# Antibody replacements against an SCP2 domain

The target is an SCP2 domain-containing protein from Alphaproteobacteria.

Target sequence: MTLRSLADLVNDDVALVRRGRYLSTSFIVGIGKDDWLVTVENGKIADVKTPPPLMASSAFAIRASKSVWDALWKPFPAPGYHDIFAMTKSGEMTIDGDLYPMMANLQYLKDILAAPRGNS

Starting antibody Fv, numbered sequentially along each chain: VH: EVQLVESGGGLVQPGGSLRLSCAASGFTDDIGAYHWVRQAPGKGLEWVASIFHEFGLIYYADSVKGRFTISADTSKNTAYLQMNSLRAEDTAVYYCARYVYGDESGYRRLYWGQGTLVTVSS VL: DIQMTQSPSSLSASVGDRVTITCRASQSIVYGVAWYQQKPGKAPKLLIYSASNLESGVPSRFSGSRSGTDFTLTISSLQPEDFATYYCQQKQSASLTFGEGTKVEIK

The two are predicted to dock like this:
Amino acid sequence: MTLRSLADLVNDDVALVRRGRYLSTSFIVGIGKDDWLVTVENGKIADVKTPPPLMASSAFAIRASKSVWDALWKPFPAPGYHDIFAMTKSGEMTIDGDLYPMMANLQYLKDILAAPRGNS
Amino acid sequence: EVQLVESGGGLVQPGGSLRLSCAASGFTDDIGAYHWVRQAPGKGLEWVASIFHEFGLIYYADSVKGRFTISADTSKNTAYLQMNSLRAEDTAVYYCARYVYGDESGYRRLYWGQGTLVTVSS
Amino acid sequence: DIQMTQSPSSLSASVGDRVTITCRASQSIVYGVAWYQQKPGKAPKLLIYSASNLESGVPSRFSGSRSGTDFTLTISSLQPEDFATYYCQQKQSASLTFGEGTKVEIK
């Protein structure tokens, strides 16, 4: 389960946290049938919960099958699985909700969602 | 310094076509995310279409699906709305909108053009 | 598409009044609602995003909140420049629909 360590993977990277310092939002990561609520406060991962609390707010969701996320998180992802936006273009990932926080923080969100890559 | 300028509006007969343009200047990002929103005279706002070029995502309102096509040319910082099979109920001022995104300052603001009038009438 | 039912359609108020405008979503939504202000002959202006966050440069007298499928815009002390039409917008899925608007007029 690859999001359990997200806070540790992200929050110790000072440059990454600084890049996201203007972002405070919550969003859903859908891994197959399982939803994970990720909360970011000024670029730090403040909380990661699965399942999300009832009536939890989020700004947006990004969803894919477990196998698609597993492909992204391989140490050396295949072409087309290395970048979440390559997978939104192919339709293997979907994005829902308010895309403004994502567009304003594009590289930060790419980096935190790729943070589990190659982690052992 | 940031501007959005719509053009291409005018009078057209039902069943006709128009192409609207939204020229952006002063934007520093290459995301290419544009929105078209229309407002019929004396009426409220109606979302028409959105393009999120960097994500490969395009969305249409049900009322225009199949008739309108949104596109963007990021090399020219311009979005387009191709409107085909126009109907009287498409008569409106058409606005384009785009966010300014600032990595260093966290500055953001939704900018709108001045609007361009489309009149569909016999 | 998710329908946004906005109420009231109009209201009359005096400078200094507290004004509350509500949008109700036709089905459960998890994503934020945006609130816009529009003056006659002008493009809309974003006030609130993600239900409760102020857009840059928006006065703190504006606030947004959520209770279930009900979303509320509040103006704590109405100012002369606040007489306008207000719209909510939902961003669930590929549907970015607006409410029908609330006109705030001088009493």
């Amino acid at each position: 389960m690859t999001l359990r360590s997200l806070a540790d993977l992200v929050n110790d990277d000072v440059a990454l946290v600084r890049r996201g310092r203007y972002l405070s939002t919550s969003f859903i990561v859908g891994i197959g049938k399982d939803d994970w609520l990720v909360t970011v406060e000024n670029g730090k991962i403040a909380d990661v919960k699965t399942p999300p609390p009832l009536m939890a707010s989020s700004a947006f969701a990004i969803r894919a099958s477990k196998s698609v996320w597993d492909a992204l998180w391989k140490p050396f992802p295949a072409p087309g699985y290395h970048d979440i936006f390559a997978m939104t273009k192919s339709g293997e990932m979907t994005i829902d909700g308010d895309l403004y926080p994502m567009m304003a923080n594009l590289q930060y969100l790419k980096d935190i969602l790729a943070a589990p890559r190659g982690n052992s | 310094e940031v501007q959005l300028v719509e053009s291409g509006g005018g009078l057209v007969q039902p069943g006709g076509s128009l192409r609207l343009s939204c020229a952006a200047s002063g934007f520093t990002d290459d995301i290419g995310a544009y929105h078209w929103v229309r407002q019929a005279p004396g009426k409220g706002l109606e979302w028409v279409a959105s393009i999120f070029h960097e994500f490969g995502l395009i969305y249409y309102a049900d009322s225009v699906k199949g008739r309108f096509t949104i596109s963007a040319d990021t090399s020219k910082n311009t979005a387009y709305l191709q409107m085909n099979s126009l109907r009287a109920e498409d008569t409106a001022v058409y606005y384009c909108a785009r966010y300014v995104y600032g990595d260093e300052s966290g500055y953001r603001r939704l900018y709108w053009g001045q609007g361009t009038l489309v009149t569909v009438s016999s | 598409d998710i329908q946004m039912t906005q109420s009231p359609s109009s209201l009359s108020a005096s400078v200094g009044d507290r004004v509350t405008i509500t949008c109700r979503a036709s089905q459960s939504i998890v994503y934020g609602v945006a609130w816009y202000q529009q003056k006659p002959g002008k493009a809309p202006k974003l006030l609130i995003y993600s239900a409760s966050n102020l857009e840059s440069g928006v006065p703190s007298r504006f606030s947004g909140s959520r209770s279930g499928t009900d979303f509320t815009l509040t103006i704590s002390s109405l100012q002369p420049e606040d007489f306008a039409t207000y719209y909510c917008q939902q961003k669930q899925s590929a549907s970015l629909t607006f409410g029908e608007g609330t006109k705030v007029e001088i009493k």

Every structure, gain, loss and tie described here is a computed estimate, not a measurement.

## Heavy F55H and light S50R

Q: Heavy F55 and light S50 have no assignable contacts, since the starting antibody cannot be placed reliably. What do heavy F55H and light S50R do to the strength of the complex?

A: They are predicted to weaken it. The variant's placement is also uncertain, so contacts offer no explanation. The start remains the parent sequence, the best design so far.

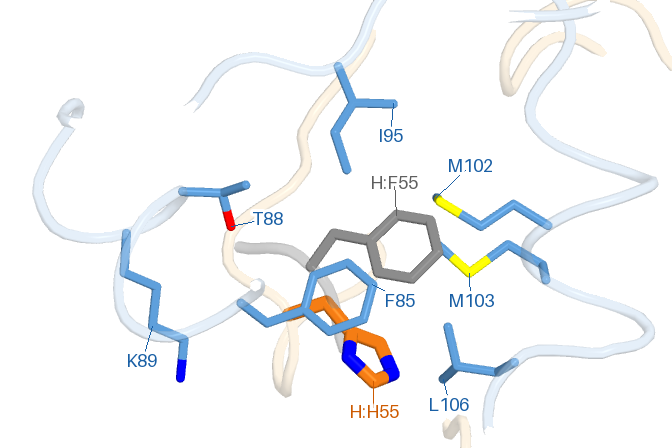
Heavy F55H near target F85, M102, M103 and L106, with the old side chain gray, the new one orange and target residues blue. These views use one predicted model apiece and draw its polar contacts as dashes; the discussion ignores those that don't recur across predictions.

## Heavy F52L, heavy Y59F and light Q92Y

Q: These three parent residues also lack known contacts. Are heavy F52L, heavy Y59F and light Q92Y likely to strengthen binding?

A: No, they probably weaken it. Again there is no dependable model to interpret, and the parent sequence stays.

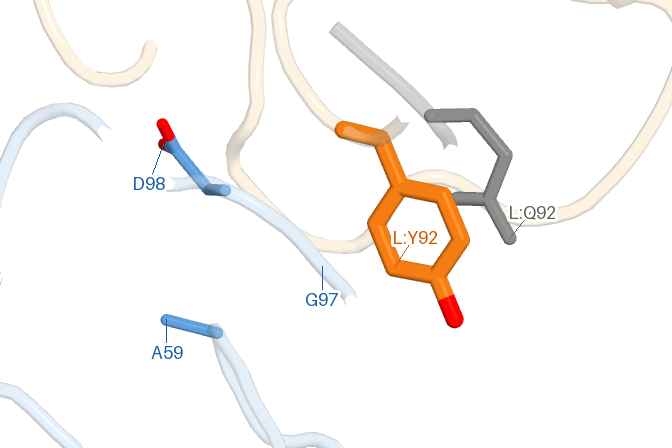
Light Q92Y near target A59, G97 and D98, with the old binder overlaid on the new pose.

## Heavy E54Y, F55L and D103V

Q: Heavy E54 and F55 lie in CDR-H2 and heavy D103 in CDR-H3, all without known partners. How do E54Y, F55L and D103V affect binding?

A: They greatly enhance predicted binding, and a well-defined complex emerges. Heavy L55 nestles against target F85, M102, M103 and L106, and its backbone hydrogen-bonds to target T88. Heavy Y54 rests on target L106, while heavy V103 only grazes target Y22. Covering this hydrophobic helical patch plausibly helps, though the credit cannot be divided. All three are carried forward.

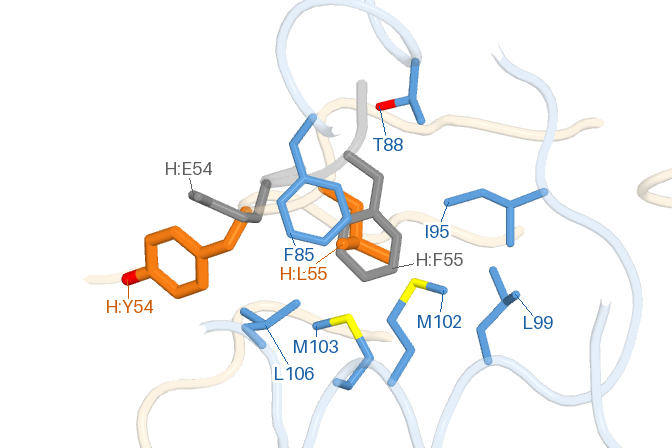
Heavy F55L and E54Y near target F85, T88, M102, M103 and L106.

## Heavy Y99F and light Q92Y

Q: Heavy Y99 lies against target Y100, while light Q92 has no lasting contact. Is binding lost with heavy Y99F and light Q92Y?

A: Yes, predicted binding declines sharply, and the placement becomes unreliable. Either the missing heavy-chain hydroxyl or the added light-chain ring could be responsible. Neither is kept.

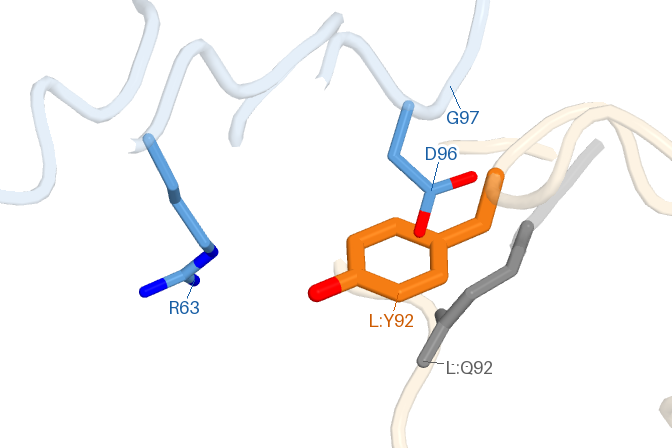
Light Q92Y near target R63, D96 and G97, with the variant overlaid on the earlier pose.

## Heavy F52Y, heavy L55H and light K91A

Q: Heavy F52 touches target L99, Y100 and M103, heavy L55 occupies the hydrophobic patch, and light K91 meets target G97, including backbone to backbone. Which way do heavy F52Y, heavy L55H and light K91A shift affinity?

A: Downward; predicted affinity drops steeply, and no trustworthy arrangement remains. Polar groups at heavy 52 and 55 may suit their greasy surroundings poorly, although the shortened light residue could also matter. The parent sequence stands.

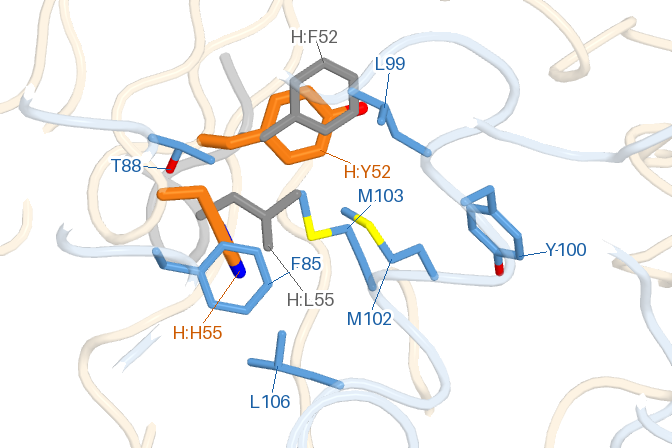
Heavy L55H and F52Y near target F85, L99, Y100, M102 and M103.

## Heavy S105R and G106N

Q: Heavy S105 and G106, in CDR-H3, only brush target Y22. What do S105R and G106N do to the strength of the complex?

A: They strengthen it in the model. Heavy R105 lies against target Y22 and hydrogen-bonds to the backbone of target A104, while heavy N106 finds no steady partner. Heavy L55 gains a backbone bond with target K89, and heavy H35 loses its bond to target Y100. Arginine's reach may help, but it is not tested alone. Both enter the parent sequence.

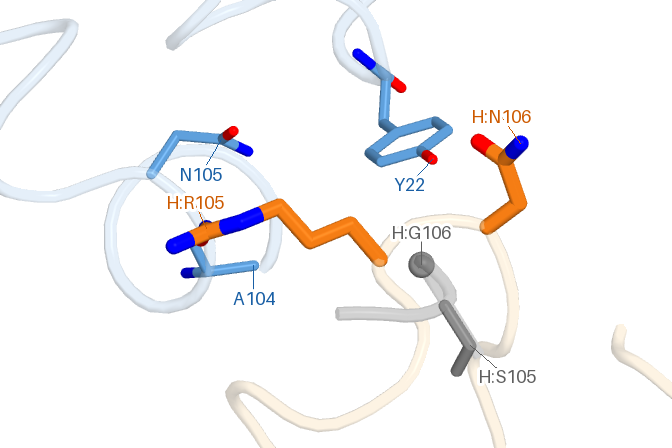
Heavy S105R and G106N near target Y22, A104 and N105, with the old binder overlaid on the new pose.

## Heavy Y101N

Q: Heavy Y101, in CDR-H3, presses against target Y100, M103 and A104. Is Y101N likely to strengthen binding?

A: No, it probably weakens it. The asparagine keeps no steady contact, and heavy L55 loses its bonds to target T88 and K89. New contacts elsewhere, such as heavy A33 with target M103, apparently cannot replace the broad aromatic ring. The tyrosine stays.

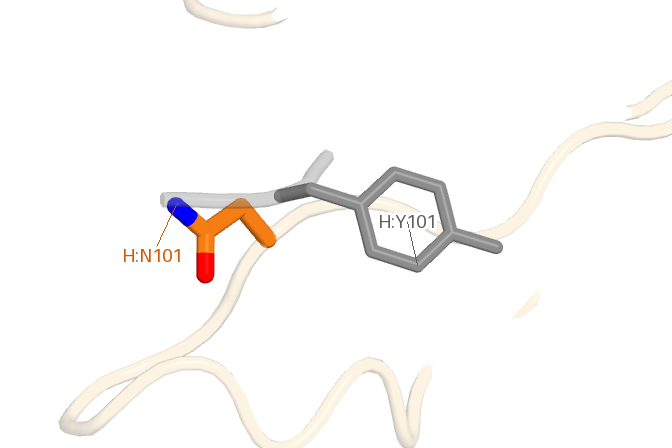
Heavy Y101N, with the old binder overlaid on the new pose and no target residue near enough to draw.

## Light A94S

Q: Light A94, in CDR-L3, hardly reaches target D96. How does A94S affect binding?

A: It enhances predicted binding. Light S94 hydrogen-bonds to target D96 through both backbone and side chain. A small hydroxyl donor suits an aspartate, which likely explains the gain. The replacement is carried forward.

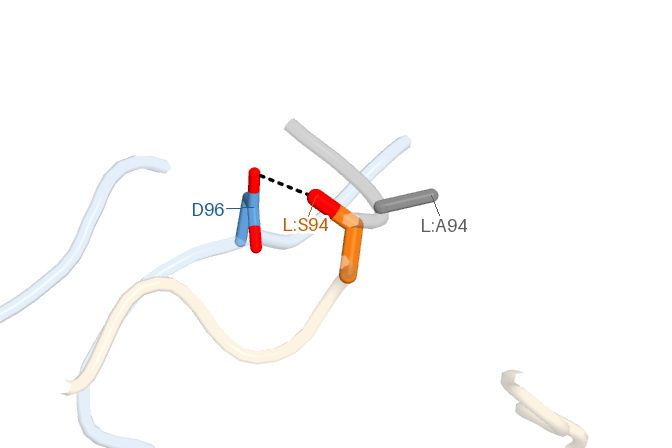
Light A94S beside target D96.

## Heavy Y54E

Q: Heavy Y54 leans on target F85 and L106. Is binding lost with Y54E?

A: Yes, the computed decline is large. Heavy E54 touches target M103 and L106, but other contacts vanish: heavy I31 with target L106, the salt bridge from heavy R108 to target D98, and the light S94 side-chain bond to target D96. These scattered losses suggest the wider interface shifts in this background. The parent sequence is unchanged.

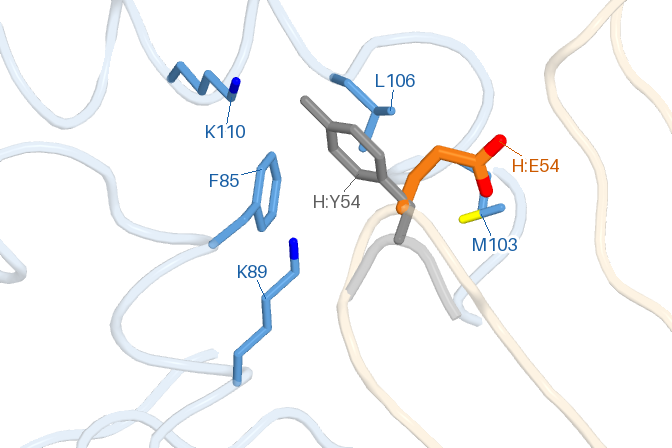
Heavy Y54E near target F85, K89, M103, L106 and K110.

## Light V30S, K91S and Q92F

Q: Light V30 and K91 form backbone bonds with target S58 and D98, respectively, and light Q92 hydrogen-bonds to target D96. Which way do V30S, K91S and Q92F shift affinity?

A: Downward; affinity likely falls a long way. Both serines make only glancing contact, and light F92 takes over the backbone bond to target D98. Light Y31 leaves target A59 and F60, and heavy Y59 loses its bond to target I95. The light-chain loops seem to slip out of register, and all three replacements are dropped.

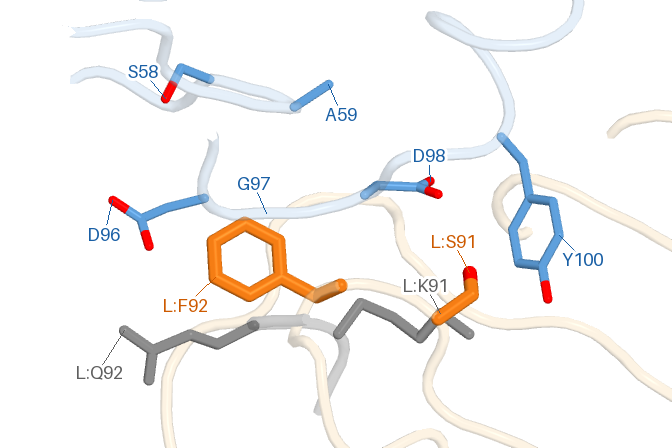
Light Q92F and K91S near target S58, A59, D96, G97 and D98.

## Heavy A33I and F52R

Q: Heavy A33 skims target M103, and heavy F52 sits against target L99 and M103. What do A33I and F52R do to the strength of the complex?

A: They are predicted to weaken it severely, leaving the placement uncertain. Isoleucine may crowd the methionine, or arginine may bring charge onto a nonpolar surface. The parent sequence holds.

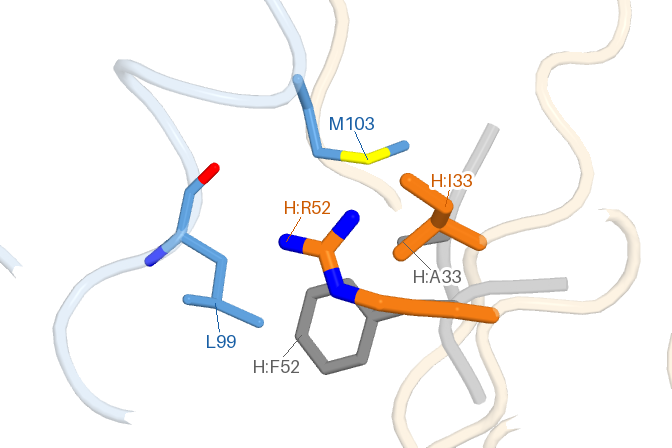
Heavy F52R and A33I near target L99 and M103, with the variant overlaid on the earlier pose.

## Heavy Y54E and L55F

Q: Heavy Y54 touches target F85 and L106, and heavy L55 touches target F85, M102 and M103. Are Y54E and L55F likely to strengthen binding?

A: No, they probably weaken it greatly. Heavy F55 reaches further, adding target I95, L99 and L106, but heavy E54 only grazes the target and light S94 loses its side-chain bond. Y54E alone is also very unfavorable, so the phenylalanine cannot be singled out. Neither is kept.

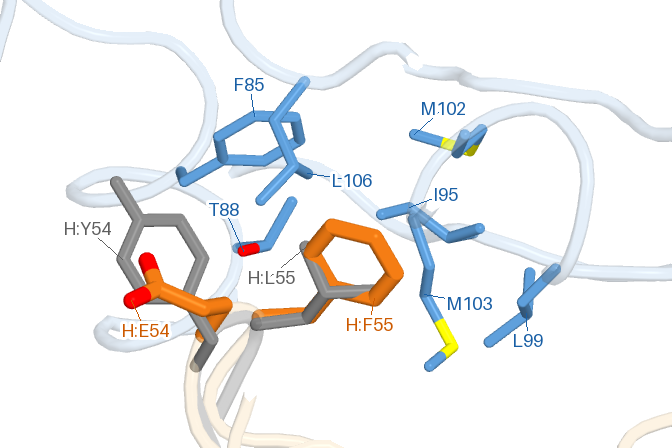
Heavy L55F and Y54E near target F85, I95, L99, M102, M103 and L106.

## Heavy I31F and L55K

Q: Heavy I31, in CDR-H1, contacts target M103 and L106, and heavy L55 still fills the hydrophobic patch. How do I31F and L55K affect binding?

A: They badly impair predicted binding, and the model no longer settles on a placement. Burying a lysine charge would be costly, though extra bulk at heavy 31 may contribute. The parent sequence stays.

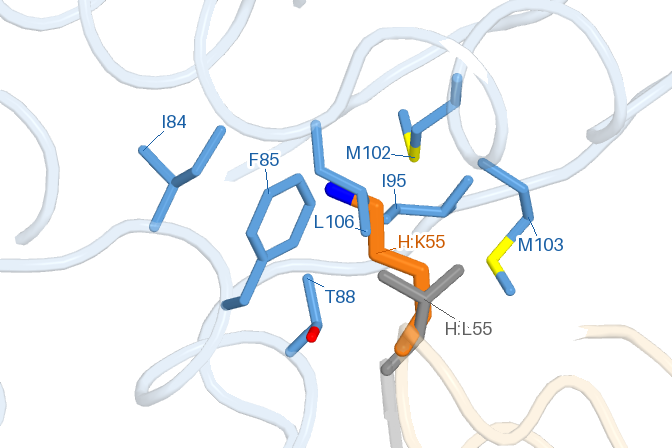
Heavy L55K near target F85, M102, M103 and L106, with the variant overlaid on the earlier pose.

## Heavy Y54E and V103D

Q: Heavy Y54 rests on target F85 and L106, while heavy V103 has no persistent contact. Is binding lost with Y54E and V103D?

A: No, the prediction is a gain. Heavy E54 meets target M103 and L106, and heavy A33 now contacts target M103. Heavy I31 leaves target L106 and light S94 loses its side-chain bond, but the heavy R108 salt bridge survives.

Since Y54E alone fares far worse, V103D makes the difference in this background. Heavy D103 has no steady target contact, so its effect may be indirect, perhaps through the shape of CDR-H3. Both replacements are carried forward.

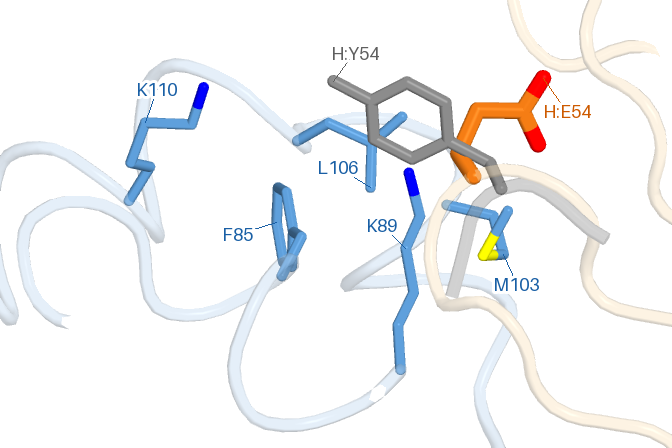
Heavy Y54E near target F85, K89, M103, L106 and K110.

## Heavy L55I

Q: Heavy L55 contacts target F85, M102 and M103, and its backbone bonds to target T88 and K89. Which way does L55I shift affinity?

A: Neither; affinity is likely about the same. Isoleucine keeps everything except the bond to target K89, and heavy E104 gains contact with target Y22. A similarly sized aliphatic side chain seems to serve equally well. Leucine is retained.

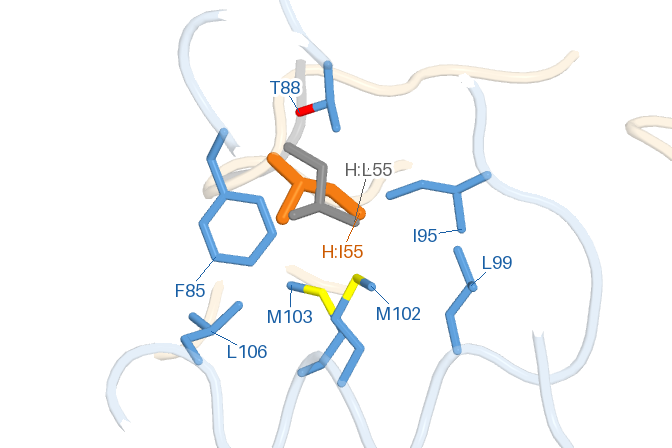
Heavy L55I near target F85, T88, M102 and M103.

## The final design

The best design is the Y54E and V103D variant, predicted to bind far better than the start through a confidently modelled interface. With heavy 54 and 103 back at their starting residues, it differs only by heavy F55L, S105R and G106N and light A94S.

Final sequence: VH: EVQLVESGGGLVQPGGSLRLSCAASGFTDDIGAYHWVRQAPGKGLEWVASIFHELGLIYYADSVKGRFTISADTSKNTAYLQMNSLRAEDTAVYYCARYVYGDERNYRRLYWGQGTLVTVSS VL: DIQMTQSPSSLSASVGDRVTITCRASQSIVYGVAWYQQKPGKAPKLLIYSASNLESGVPSRFSGSRSGTDFTLTISSLQPEDFATYYCQQKQSSSLTFGEGTKVEIK

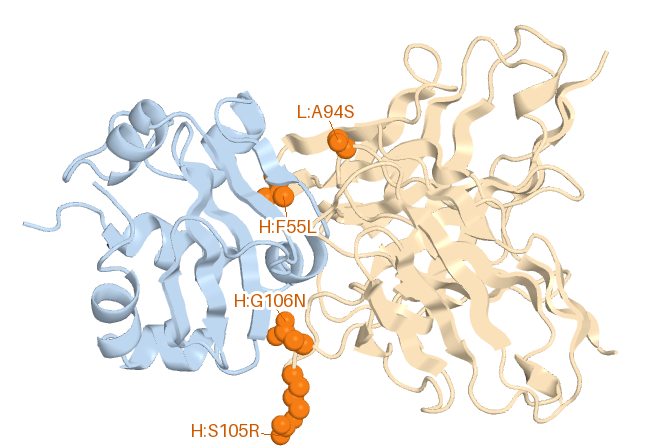
The whole final complex, with the target pale blue, the binder pale orange and side chains that differ from the start as orange spheres.

## What this target wants

The predictions favor nonpolar cover for target F85, L99, M102 and M103: leucine or isoleucine at heavy 55, supported by heavy F52, I31 and A33. Target Y100 is met by heavy Y99 and Y101, and shrinking the latter to asparagine is unfavorable. Heavy R105 and N106 are favored as a pair beside target Y22, with N106 finally hydrogen-bonding to target Y100 and N105.

The acidic stretch from target D96 to D98 suits polar partners: a salt bridge from heavy R108, backbone bonds from light K91 and S93, and a small serine at light 94. Light V30 and Y31 hold the neighboring stretch from target S58 to A61.

The predictions argue against polar or charged residues at heavy 52 and 55 and aromatic rings at light 92, though these appear only alongside other replacements. They also favor judging heavy 54 and 103 together, since glutamate at 54 fares well with aspartate at 103 and poorly with valine.